Engineer: The target is a GNAT family N-acetyltransferase from Streptomyces: MRALMVGTQESRLVVVRGDSASRKSGAEPGFAVVLAYADGHPVGYAYGNRIEHGDRYWQRTAPEPAEEYTRRPAVALKEIGVRDEWRGTGTARRMHDAFLAARDESYVTLMVNPAAGDGKVHQLYQSWGYQDLGQSQPSPASPTLIVMIRSAR

The starting nanobody, numbered sequentially along its chain, is: QVQLQESGGGLVQAGESLRLSCAASGGTSSIFNMGWFRQAPGKEREFVASIILILGKTYAMDFVKGRFTISRDNSKNTLYLQMNSLKPEDTAVYYCAARAPVEVDGDYYLKPYWGQGTQVTVSS

How does it sit?

Analyst: Every structure and binding effect here is computed, not measured. The binder's CDR1 places F32 against target V33, L35 and Y45. CDR2 gathers around target Y45, with binder K57 forming a salt bridge to target E79. CDR3 covers target V14, V16 and L35 and reaches target D19.

Engineer: What about Y59W with R99Y? Binder Y59 hydrogen-bonds to target Y47, and binder R99 forms a salt bridge with target D19.

Analyst: The pair is predicted to weaken binding greatly, leaving no reliable pose. Losing the hydroxyl or the positive charge could be responsible, but this variant cannot separate them.

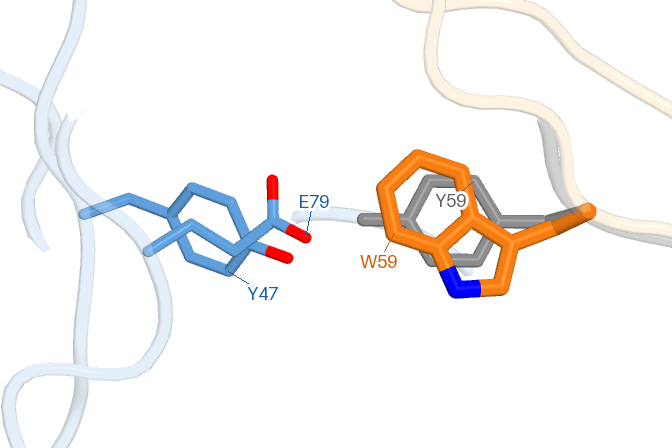
Y59W overlaid on the earlier pose near target Y47 and E79, with the old side chain gray, the new one orange and target residues blue. These views use one predicted model apiece and draw its polar contacts as dashes; the discussion ignores those that don't recur across predictions.

Engineer: And L55F, in CDR2? The leucine rests against target Y45, G81 and R83.

Analyst: Predicted binding is essentially unchanged, so leucine stays. Phenylalanine keeps those neighbors and adds target V82, but an extra contact need not bring a benefit.

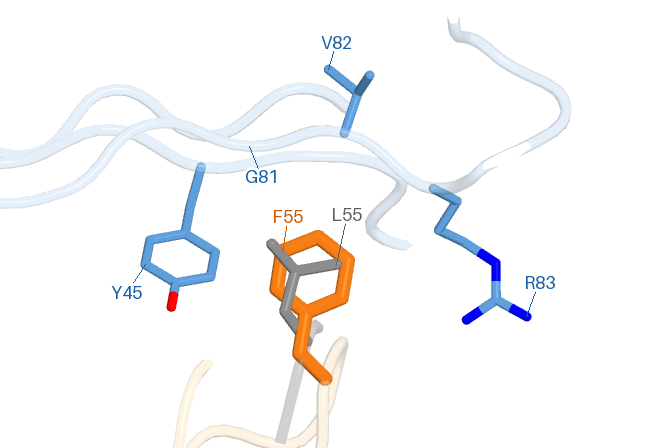
L55F with target Y45, G81, V82 and R83.

Engineer: Next door, binder I54 lies along target P42, V43, G44 and Y45. What does I54E do?

Analyst: It is predicted to weaken binding severely, and the nanobody's placement becomes uncertain. Pressing a carboxylate against this largely nonpolar patch probably strips away its water without compensation.

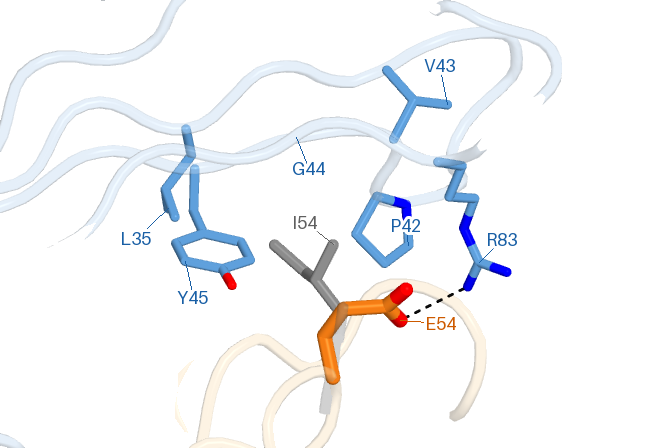
I54E with target P42 through Y45, L35 and R83.

Engineer: Binder N33, in CDR1, has no consistent contact with the target. How does N33G fare?

Analyst: Binding is predicted to weaken sharply, with no dependable pose. The contacts don't explain this, though glycine may make the loop too flexible.

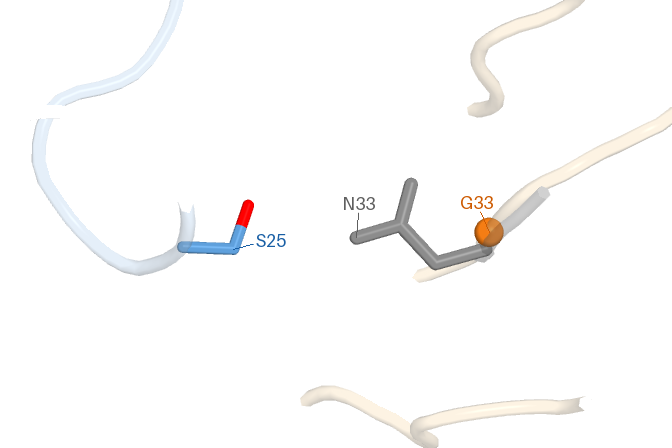
N33G overlaid on the earlier pose near target S25.

Engineer: What happens with F32L, where the binder's ring meets target V33, L35 and Y45?

Analyst: This is predicted to weaken binding greatly, and no clear arrangement emerges. Leucine is also hydrophobic, so the ring's size and flat shape seem to matter.

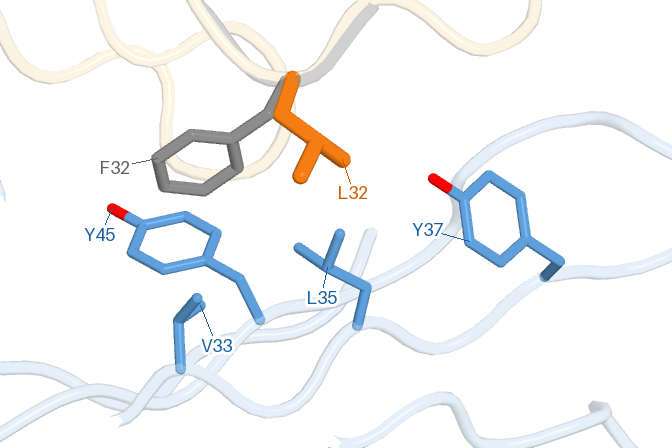
F32L overlaid on the earlier pose among target V33, L35, Y37 and Y45.

Engineer: Back to the binder isoleucine on target P42 through Y45. What about I54V?

Analyst: That is predicted to strengthen binding and becomes the best design so far. Valine keeps the same partners and also touches target R83. Being nonpolar, unlike glutamate, and smaller than isoleucine, it may sit more comfortably against the strand.

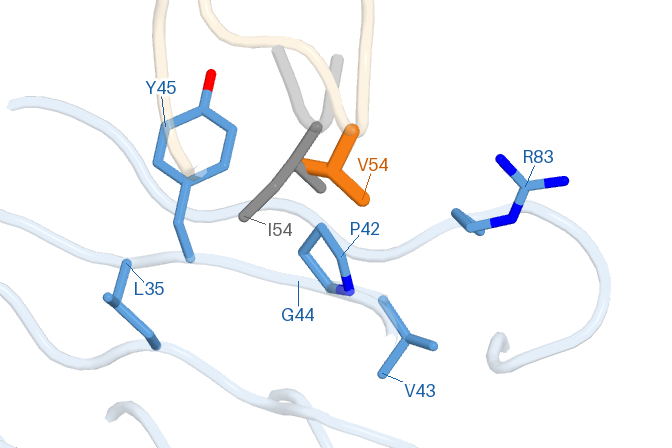
I54V with target P42 through Y45, L35 and R83.

Engineer: With V54 in place, what does L55W do? Binder L55 still touches target Y45, G81 and R83.

Analyst: The mutation is predicted to weaken binding, and its pose is unreliable. Since phenylalanine is tolerated, tryptophan's double ring may exceed the available room.

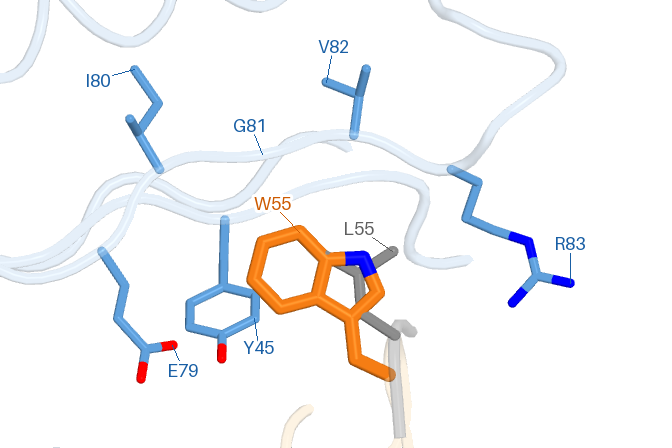
L55W with target Y45 and E79 through R83.

Engineer: Binder I52 leans on target Y45. How about I52P?

Analyst: Proline is predicted to weaken binding drastically, with no convincing placement. It removes a backbone NH and restricts the chain, which could distort CDR2 as well as costing the tyrosine contact.

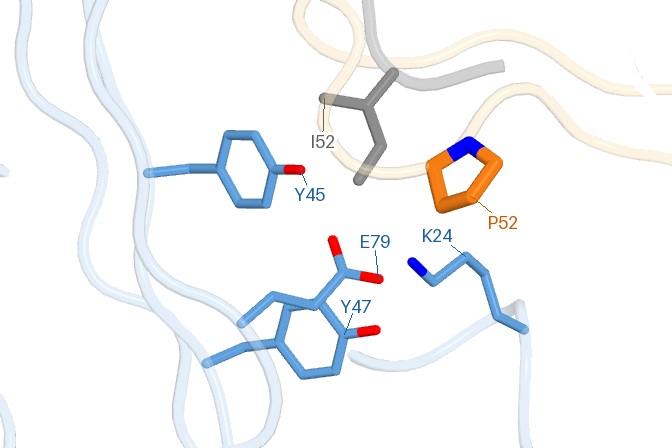
I52P overlaid on the earlier pose near target K24, Y45, Y47 and E79.

Engineer: In CDR3, binder P101 now touches target L35 and Y37. What comes of P101V?

Analyst: It is predicted to strengthen binding, so it joins V54 in the best design so far. The pose shifts, and the valine meets target V16. Binder Y108 gains a backbone-to-backbone hydrogen bond with target R17, and binder Y109 settles against that arginine, while binder S30 loses its backbone hydrogen bond to target Y37. Removing proline's constraint plausibly lets CDR3 align with the target strand.

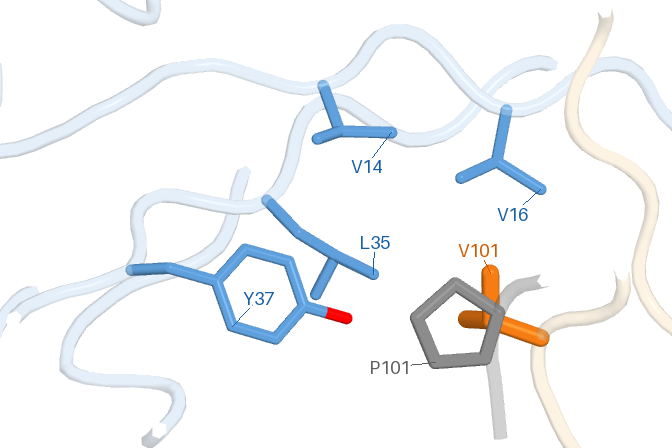
P101V with target V14, V16, L35 and Y37.

Engineer: What does F32L do on this background? The ring still contacts target V33, L35 and Y45.

Analyst: Here it is predicted to weaken binding. The nanobody adopts a different pose, with leucine touching target V33 and Y45 but missing L35. It apparently cannot span the same surface.

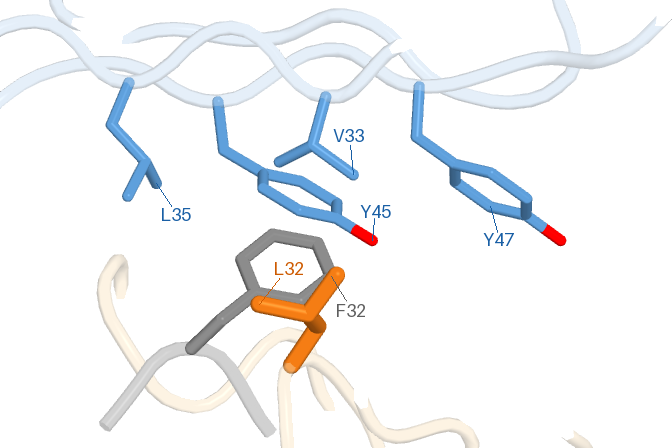
F32L with target V33, L35, Y45 and Y47.

Engineer: Binder G35 makes no lasting target contact. And G35D?

Analyst: Aspartate is predicted to strengthen binding and is carried forward. It only grazes target R23, but binder F37 now meets that arginine, binder M61 meets target K24, and binder R99 hydrogen-bonds to the backbone of target S20. The negative charge may help settle this positively charged target loop against the nanobody.

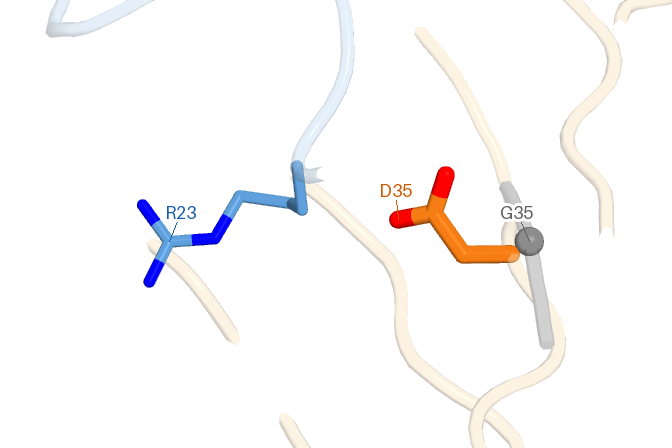
G35D with target R23.

Engineer: What about F32M with Y59R? Binder F32 now rests on target V33 and L35, and binder Y59 hydrogen-bonds to target Y47.

Analyst: Together they are predicted to weaken binding greatly, leaving the pose unresolved. Both replace rings with flexible chains, and the arginine adds charge near a basic target loop, but neither can be singled out.

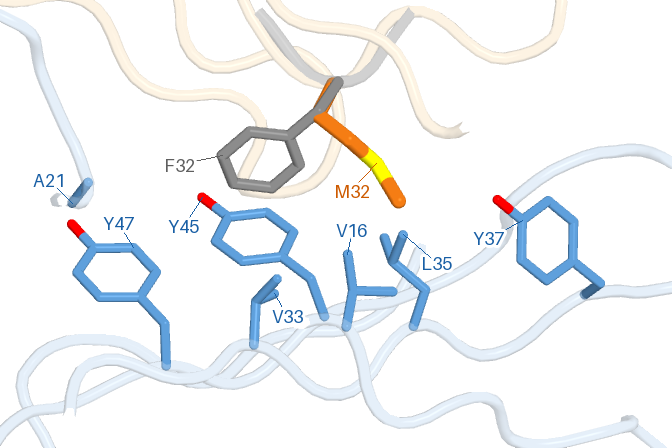
F32M overlaid on the earlier pose near target A21, V33, L35 and Y45.

Engineer: And F32Y alone, at that same contact with target V33 and L35?

Analyst: Predicted binding holds about steady, and the best design so far keeps phenylalanine. Tyrosine preserves the packing and hydrogen-bonds to the backbone of target A21. That bond may merely repay the cost of taking the hydroxyl out of water.

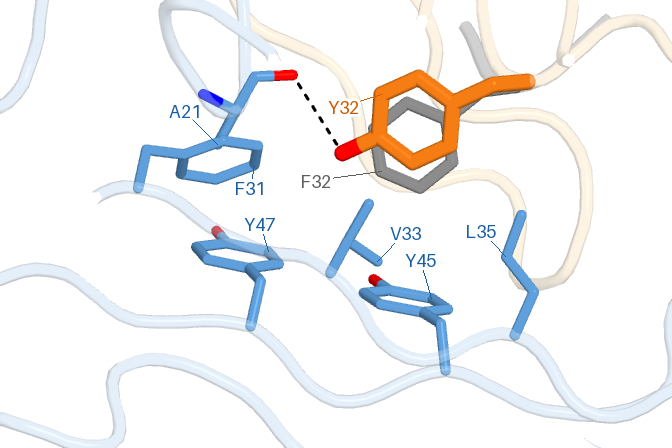
F32Y with target A21, V33, L35 and Y45.

Engineer: Suppose F32Y comes with N33D. Binder F32 touches target V33 and L35, while binder N33 still has no regular partner.

Analyst: This combination is predicted to strengthen binding, and both mutations enter the best design so far. The tyrosine makes the same contacts as it does alone. Binder D33 brushes target A21 and R23, and binder D35 now packs against R23. Since F32Y alone is neutral, the added acid probably tips the balance by attracting that arginine, though it may need the tyrosine alongside.

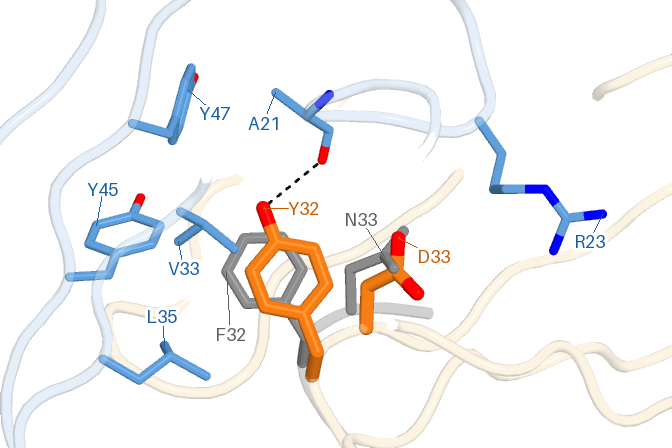
F32Y and N33D with target A21, R23, V33 and L35.

Engineer: Binder Y32 now bonds to target A21's backbone and covers target V33 and L35. What does Y32Q do?

Analyst: It is predicted to weaken binding severely, with no trustworthy pose. Glutamine can form hydrogen bonds but lacks a broad nonpolar face, again suggesting that the ring matters most.

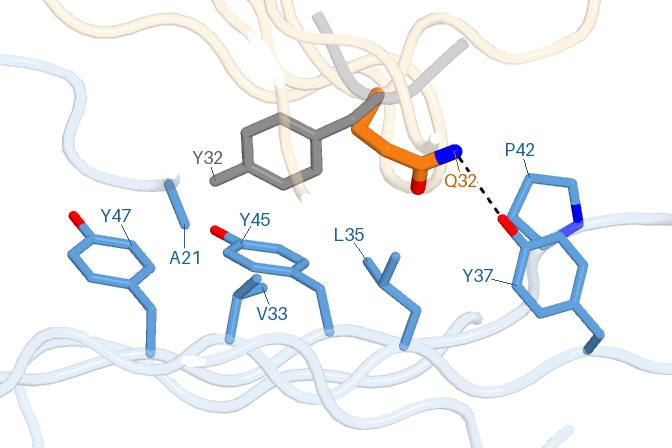
Y32Q with target A21, V33, L35 and Y45.

Engineer: In CDR3, binder Y109 lies against target R17. How does Y109L fare?

Analyst: Leucine is predicted to weaken binding. It makes only glancing contact with target V16. Binder Y32 loses its bond to target A21, and binder Y59 loses its contacts with target S22 and Y47. The ring against the arginine may steady the wider interface.

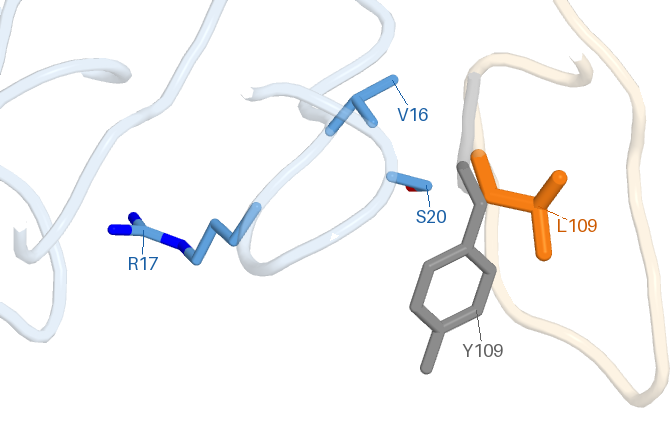
Y109L with target V16, R17 and S20.

Engineer: And Y109N, replacing that same ring on target R17?

Analyst: Binding is again predicted to weaken. Asparagine scarcely reaches target V16, and the same binder Y32 and Y59 contacts disappear, although binder S50 gains one with target R23. With polar and nonpolar replacements faring alike, the missing ring is the likely cause.

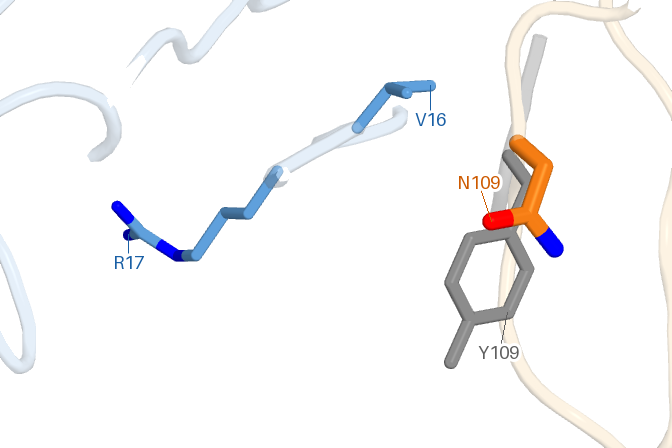
Y109N with target V16 and R17.

Engineer: Which design is best overall?

Analyst: The one carrying F32Y, N33D, G35D, I54V and P101V, which has a confidently modelled interface and is predicted to bind far more strongly than the start: QVQLQESGGGLVQAGESLRLSCAASGGTSSIYDMDWFRQAPGKEREFVASIILVLGKTYAMDFVKGRFTISRDNSKNTLYLQMNSLKPEDTAVYYCAARAVVEVDGDYYLKPYWGQGTQVTVSS

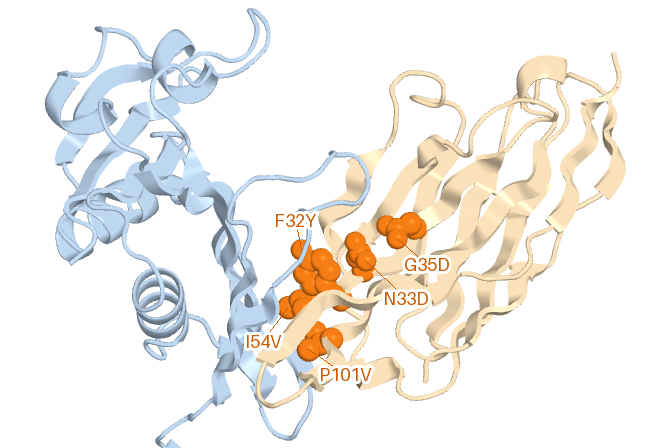
The final complex, with the target pale blue, the binder pale orange and side chains that differ from the start as orange spheres.

Engineer: So what does this target want from a binder?

Analyst: The predictions favor an aromatic ring at binder position 32, over target V33 and L35. In CDR2 they favor nonpolar side chains around target Y45: isoleucine at 52, compact valine at 54, and leucine or phenylalanine at 55. Binder K57 and Y59 add polar links to target E79 and Y47, though neither is changed alone.

In CDR3 they favor valine at 101, against target V16, and tyrosine at 109, against target R17, whose backbone pairs with binder Y108 and L110. They also favor acids at binder 33 and 35, near target R23. Binder D35 ends up in a salt bridge with that arginine, perhaps offsetting the like charge of binder R99 nearby, while framework residues F37, F47, A60 and M61 cradle target R23 and K24.

The predictions argue against removing the rings at binder 32 or 109, and against glycine at 33, proline at 52, glutamate at 54 or tryptophan at 55.